# Editing a nanobody against thioredoxin

The target is thioredoxin from Bacteroidota: MKSSFGDIINSDTPVLVDFFADWCGPCKMLAPILKDVKSELGDSIKIVKIDVDKNPSIASKYQVRGVPTMLLFKNGKQLWRQSGVLQKRDIVQIIQSHK

The starting nanobody, numbered sequentially rather than by an antibody scheme: EVQLLESGGGEVQPGGSLRLSCAASGFIFRIIAMSWYRQAPGKQREWVSTITRGGRTKYAESVKGRFTISRDNAKNTLYLQMSSLRAEDTAVYYCATYVRSGSRLRSGDFIYWGQGTLVTVKP

Computed backbone of the complex, before any changes:
């Protein structure tokens, strides 16, 4: 069975979606930060990466015209949105405030 | 609100020339590096050229000697002069701005782009 994007974000565990592009320098800065976030939060968070060039319809649906852009979902509902690189501590605090 | 509007695309014969423009607003244009990217059908978006706030320019190898990036800070406008156009230059061209997190800790570095302008070089 294949998971759609809708199925992925319809999770009781918060889902952080990272919209990125391969040509995006700031996106490369965010990637290791998100690895550290996942390492700290473990199973309390799901992290999904969406390449905007490979997924133009998903990017359009959420009006993504800048990268990186992070969206936080829980049970299919968008809880938070941020464009630009953030430090690990800020991302962890946001995720925990929406648990 | 950052806004970038590309224009000047169109259809051209091989060897021809076009000048692209990008009208920018919602930020202090003169202090920001500006770039052009392009995306050909079925391909990933690729970097074309960058011009710094001080006017230094860089180009992808595929366009060196044929494309010239420039800016007019008084008009908040970025340009791309394209010459000696080839079929492989056919793409949607995007104006983009790189924003650095100098004085804003919560909003880090990121790239915005406009809606794009289509350049078609006839085979």
């Amino acid at each position: 069975m294949k998971s759609s994007f809708g199925d992925i974000i319809n999770s009781d565990t918060p889902v952080l979606v990272d919209f990125f592009a391969d040509w995006c320098g700031p996106c490369k800065m965010l990637a290791p930060i998100l690895k550290d976030v996942k390492s700290e939060l473990g199973d309390s968070i799901k992290i999904v990466k969406i390449d905007v060039d490979k997924n133009p319809s998903i990017a359009s649906k959420y009006q993504v015209r800048g990268v990186p852009t992070m969206l936080l979902f829980k049970n299919g509902k968008q809880l938070w949105r941020q464009s630009g690189v953030l430090q690990k501590r800020d991302i962890v605090q946001i995720i925990q405030s929406h648990k | 609100e950052v806004q970038l509007l590309e224009s000047g695309g169109g259809e051209v014969q091989p060897g021809g020339s076009l000048r692209l423009s990008c009208a920018a607003s919602g930020f202090i244009f003169r202090i920001i590096a500006m770039s052009w990217y392009r995306q050909a059908p079925g391909k990933q978006r690729e970097w074309v050229s960058t011009i710094t706030r001080g006017g230094r320019t860089k180009y992808a190898e595929s366009v060196k000697g044929r494309f010239t990036i420039s800016r007019d800070n008084a008009k908040n406008t970025l340009y791309l002069q394209m010459s000696s156009l080839r079929a492989e230059d056919t793409a949607v061209y995007y104006c983009a701005t790189y924003v650095r997190s100098g004085s804003r800790l919560r909003s880090g570095d990121f790239i915005y782009w406009g809606q794009g302008t289509l350049v078609t070089v006839k085979p």

Nothing here is measured in a lab: structures and effects on binding are all computed predictions.

## CDR3 along the target's loops

It would seem that D109Y+F110R leaves predicted affinity far below that of the starting design. In the original binder's CDR3 loop, D109 rests against target P26 and shares a backbone hydrogen bond with target V85, while F110 lies on target G84. The variant has no reliable placement, though a charged arginine may be a poor substitute for a nonpolar ring.

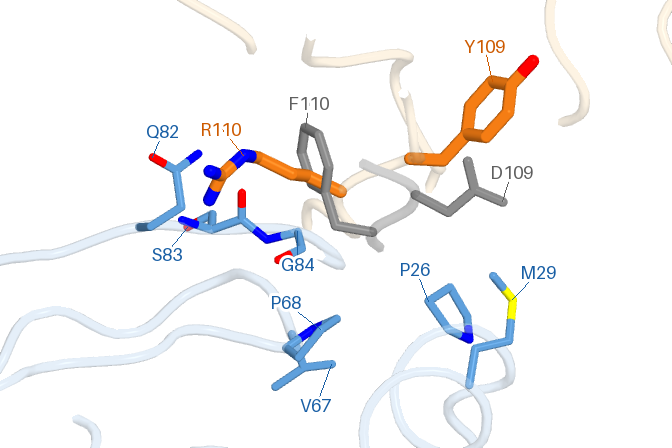
D109Y+F110R overlaid on the earlier pose, with old side chains gray, new ones orange and target residues, including P26 and G84, blue. Only one of the repeated predictions is pictured each time, with dashes for its possible hydrogen bonds; some don't hold up in repeat predictions, and the text doesn't count them.

The G108I+I111E variant's affinity is estimated to be far lower than the starting design's. Binder G108 bonds to the backbone of target V85. Binder I111 does the same with target V67 and nestles against target W23, C24 and P26. The new contacts are uncertain. Burying a charge in that nonpolar patch is probably costly, but replacing the flexible glycine could also hurt.

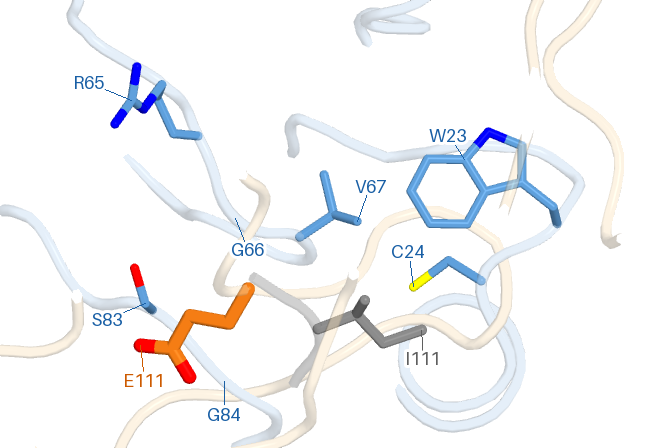
I111E overlaid on the earlier pose, near target W23, C24 and V67.

Here Y98V+Y112F keeps predicted binding about steady, and the starting design stays in place. The shorter valine at 98 loses contact with target P26. Phenylalanine at 112 still leans on target R65 but gives up target G66, suggesting that these lost contacts matter little.

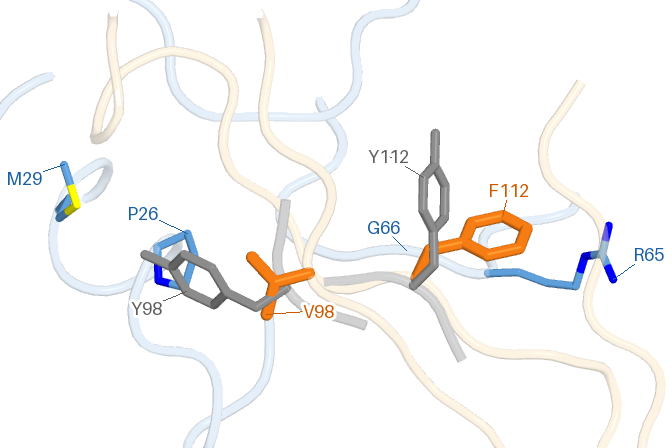
Y98V+Y112F with target P26, R65 and G66.

For the D109Y+F110L variant, predicted affinity rises, making it the best design so far. Binder Y109 keeps the contact with target P26 and the backbone bond to target V85, while binder L110 reaches target G66 as well as G84. This design differs from the first variant only at 110, so leucine is clearly preferred to arginine there. Glycines leave the target's backbone exposed, and a compact nonpolar side chain may settle well against it.

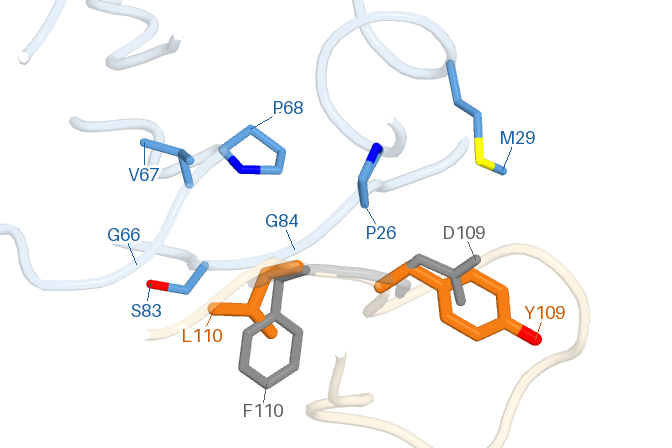
D109Y+F110L with target P26, G66 and G84.

## CDR3 around target G66 and S83

After S101T+L110W+Y112R, the binder is expected to bind far more loosely than the best design so far. Position 101 loses its hydrogen bond to the backbone of target S83, and position 112 leaves target R65. The binder adopts a different pose, with its W110 against target R65, G66 and S83. The bulky tryptophan or repulsion between the arginines could be responsible.

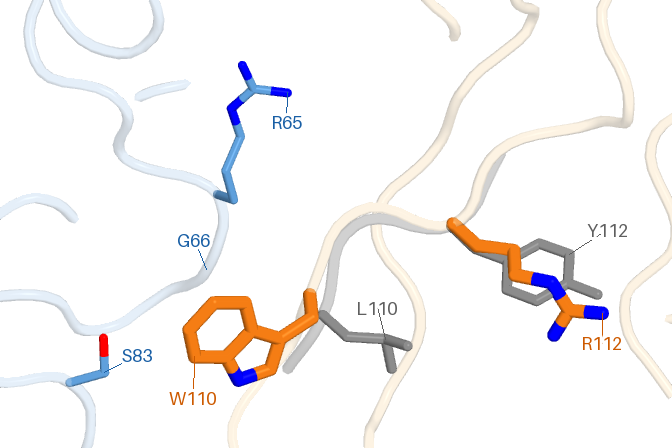
L110W+Y112R near target R65, G66 and S83, with the old binder overlaid on the new pose.

It would seem that S101L+L110V+I111E leaves modelled affinity much lower. No dependable pose emerges, but the edits remove the hydroxyl that bonds to target S83 and shorten the side chain covering target G66 and G84. They also put glutamate back at the position facing the nonpolar patch around target W23.

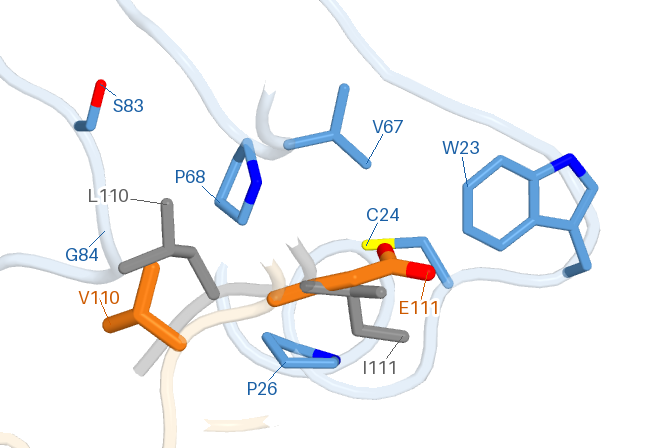
L110V+I111E overlaid on the earlier pose, near target W23, P26 and G84.

The S101A+R104E+L110F variant's affinity is estimated to be far below that of the best design so far. Alanine cannot make serine's side-chain bond to target S83, and R104E reverses a charge that forms a salt bridge with target D90. Position 110 also returns to its starting ring. Without a trustworthy pose, it is unclear which change matters most.

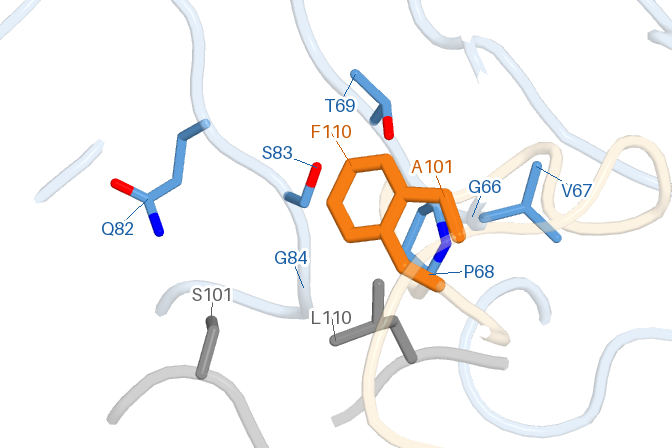
S101A+L110F overlaid on the earlier pose, near target G66, S83 and G84.

Here S101G+Y109W+L110M raises predicted binding, and all three edits carry forward. Binder G101 only grazes target Q82, S83 and G84, giving up serine's hydrogen bond. Binder W109 keeps the backbone bond to target V85 but no longer rests on target P26, and binder M110 trades target G84 for S83 while keeping G66. These contacts do not readily explain the gain.

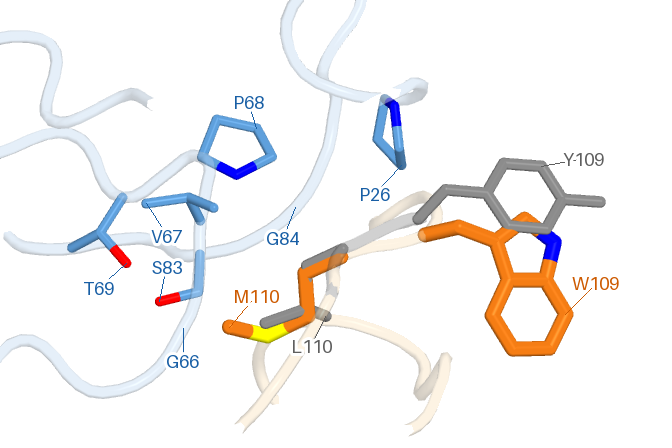
Y109W+L110M with target P26, G66, S83 and G84.

## Binder positions 109 and 110 and the rest of the loop

For the W109Y+M110L variant, computed affinity falls sharply relative to the new best design. Binder Y109 only brushes the target and lacks the backbone bond to its V85, while binder L110 shifts from target S83 to G84. In the framework, binder Q44 loses a hydrogen bond to target D51. The same tyrosine and leucine helped earlier, so their value appears to depend on their surroundings.

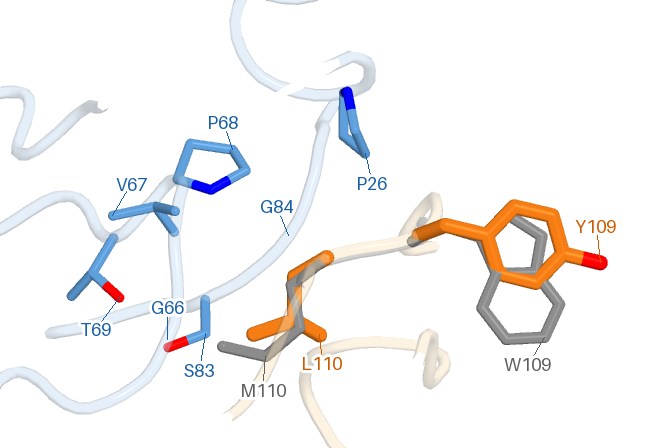
W109Y+M110L with target P26, G66, P68 and G84.

After G101S+W109Y, the binder is predicted to bind more loosely. Binder S101 regains its hydrogen bond to target S83, and binder Y109 holds the backbone bond to target V85. Farther away, binder Q44 loses target D51 and binder Q115 comes off target R65. A hydrogen bond restored in one place need not improve the whole interface.

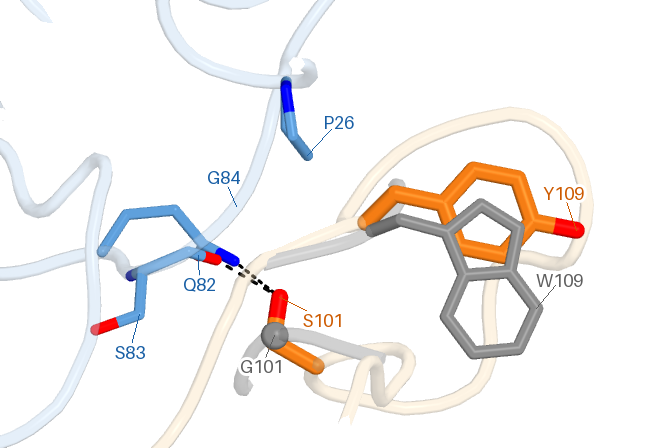
G101S+W109Y with target P26, Q82, S83 and G84.

It would seem that R30S+W109Y+M110L leaves predicted affinity far lower. Position 30, in CDR1, has no lasting contact with the target as either residue. Binder L110 covers target G66, S83 and G84, but the bonds from binder position 109 to target V85 and from binder Q44 to target D51 disappear, just as they do without R30S.

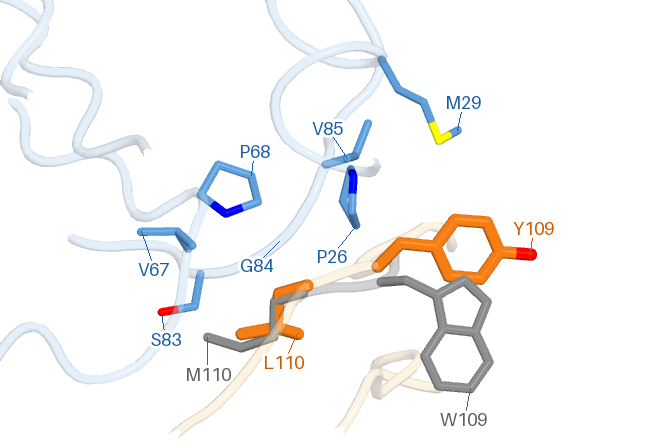
W109Y+M110L with target P26, S83, G84 and V85.

The G102T+W109Y+M110L variant's affinity is estimated to be much lower than that of the best design so far. Binder G102 skims target Q82 and S83 before the edit, and the variant cannot be placed reliably. Threonine might restrict the loop, but the other two edits already produce a large drop without it.

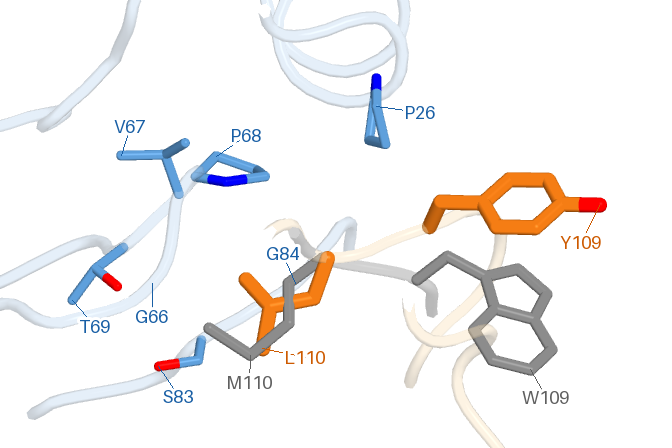
W109Y+M110L overlaid on the earlier pose, near target P26, G66 and S83.

Here G101Y+G102Y+M110L greatly lowers modelled binding. Binder Y101 gains contact with target Q82 and S83, and binder L110 adds target G84, while binder Y102 finds no steady partner. Meanwhile binder G108 loses its backbone bond to target V85, and binder Q44 loses target D51. Replacing adjacent glycines with large rings may pull the loop out of alignment.

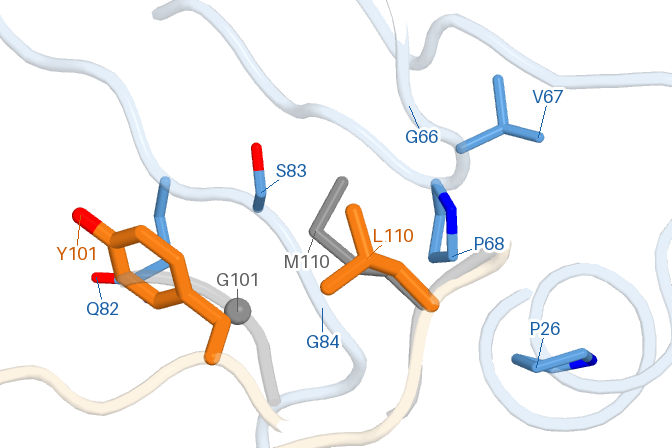
G101Y+M110L with target G66, Q82, S83 and G84.

## Around target W23 and P26

For the Y98K+R104L+I111W variant, predicted affinity falls steeply. Binder K98 still touches target P26, and binder L104 picks up target Q82 where arginine had no stable contact in this background. Binder W111 keeps target W23, C24 and the backbone bond to target V67 but loses target P26. The bond from binder Q44 to target D51 also goes. Tryptophan may be too large for isoleucine's place, although its effect is not isolated.

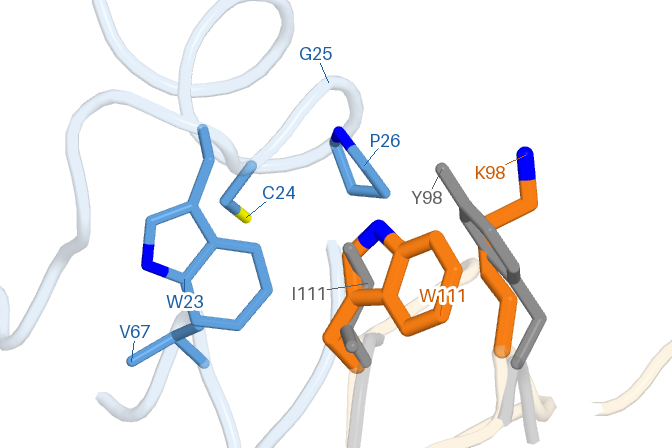
Y98K+I111W with target W23, C24 and P26.

After Y98R+W109Y+M110L, the binder is expected to bind tighter, and this becomes the best design so far. Binder Y109 keeps the backbone bond to target V85, and binder L110 spans target G66, S83 and G84, though binder I111 slips off target C24. Since W109Y+M110L alone fares far worse, Y98R accounts for the difference. Yet arginine loses tyrosine's contact with target P26 and makes no steady one of its own. It may act indirectly, through loop shape or charge.

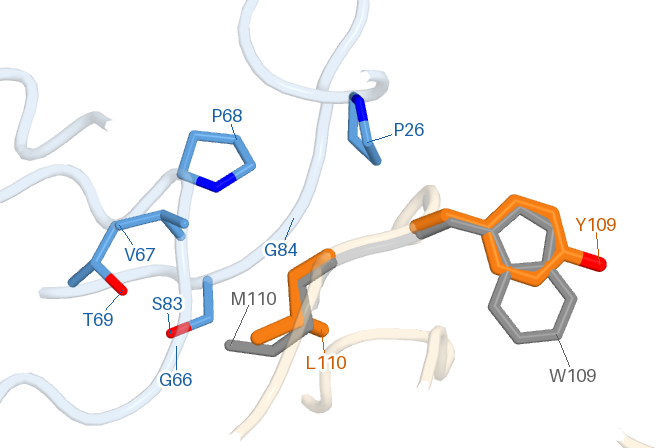
W109Y+M110L with target P26, G66, S83 and G84.

It would seem that I28T+L110I+I111A leaves computed affinity far lower. Binder I28, in CDR1, has no regular target contact to lose, which points toward the other edits, though the new pose is unresolved. Isoleucine at 110 branches closer to the backbone than leucine, and alanine at 111 removes most of the side chain that meets target W23 and P26.

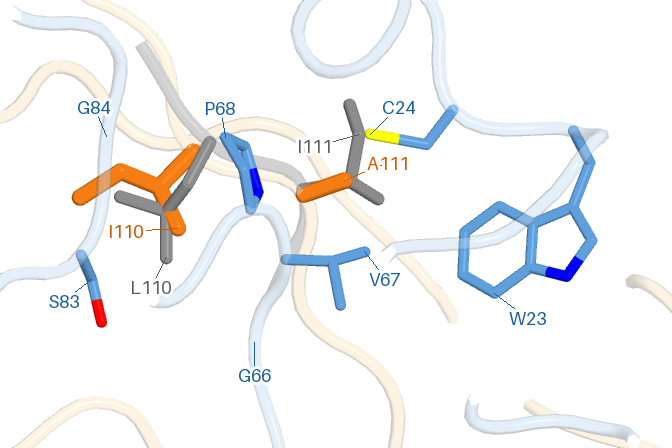
L110I+I111A with target W23, G66, V67 and G84.

The I32E+Y109D+I111E variant's affinity is estimated to be far below that of the best design so far. Binder I32 has no consistent target contact, whereas binder Y109 and I111 bond to the backbone of target V85 and V67. No convincing pose remains. Acidic side chains on this closely held stretch would probably have to shed water with little in return.

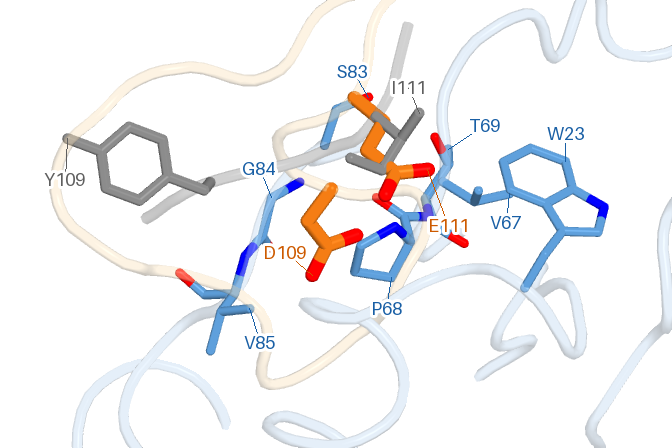
Y109D+I111E overlaid on the earlier pose, near target W23, V67 and V85.

Here Y109F+I111E lowers predicted binding by a wide margin. The variant's placement is uncertain, but Y109F removes only a hydroxyl from a residue that holds target V85 through its backbone. The likelier cause is the glutamate replacing isoleucine beside target W23 and P26.

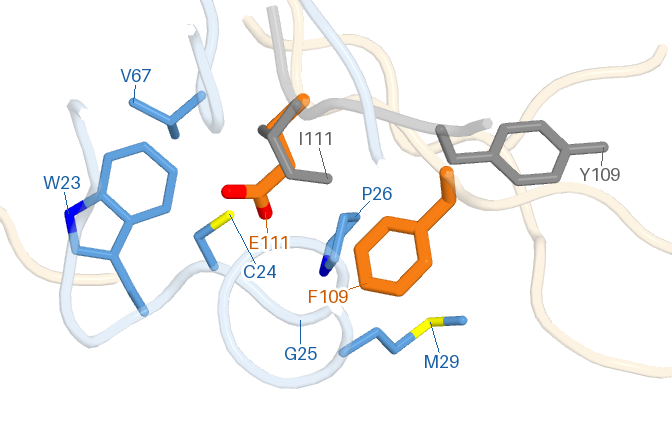
Y109F+I111E overlaid on the earlier pose, near target W23, C24 and P26.

For the G102Q+I111F variant, modelled affinity falls far below the best design so far. Beforehand, binder G102 lightly touches target Q82 and binder I111 fits against target W23 and P26; afterward there is no reliable pose. Phenylalanine keeps 111 nonpolar, so shape may matter there too, although losing the glycine could contribute.

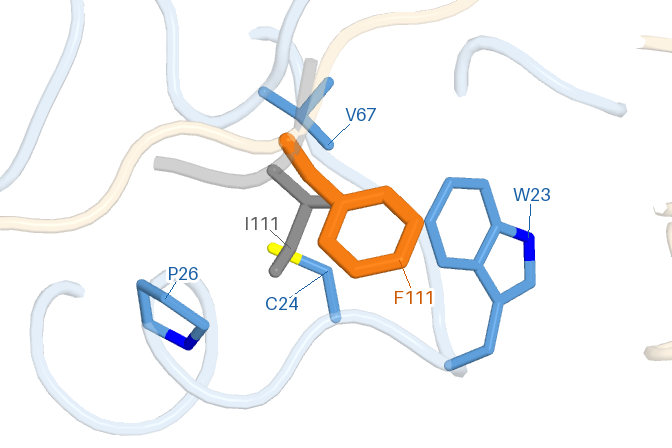
I111F overlaid on the earlier pose, near target W23, C24, P26 and V67.

## The whole interface

The best design overall carries Y98R+S101G+D109Y+F110L. It has a confidently modelled interface and is predicted to bind far better than the start.

Its sequence is: EVQLLESGGGEVQPGGSLRLSCAASGFIFRIIAMSWYRQAPGKQREWVSTITRGGRTKYAESVKGRFTISRDNAKNTLYLQMSSLRAEDTAVYYCATRVRGGSRLRSGYLIYWGQGTLVTVKP

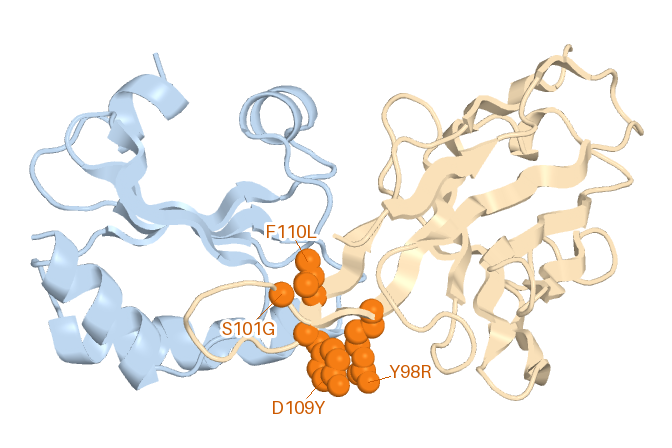
The whole final complex, with the target pale blue, the binder pale orange and side chains that differ from the start as orange spheres.

The predictions favor a binder that pairs backbone with backbone: binder G108 and Y109 with target V85, binder I111 with target V67, and binder W113 with target R65. The framework's Y37, R45 and W113 gather around target W23, and binder R45 forms a salt bridge with target D53. In CDR3, S103 and S107 hydrogen-bond to target Q82, and L105 lies against target L86 and I94. These supporting residues are never edited, so their alternatives remain unknown.

Among side chains, the predictions favor isoleucine at binder 111, against target W23 and P26, and leucine or methionine at 110, over target G66 and S83. They favor tyrosine or tryptophan at 109 and keeping an aromatic ring at 112 beside target R65. Combinations matter: with glycine at 101, the tyrosine and leucine pair does well with arginine at 98 and poorly with tyrosine there.

The changes to avoid are arginine at 110 and glutamate at 111. With less certainty, because other edits come alongside, the predictions also discourage a tiny or aromatic residue at 111, arginine at 112, and replacing the glycines at 102 and 108.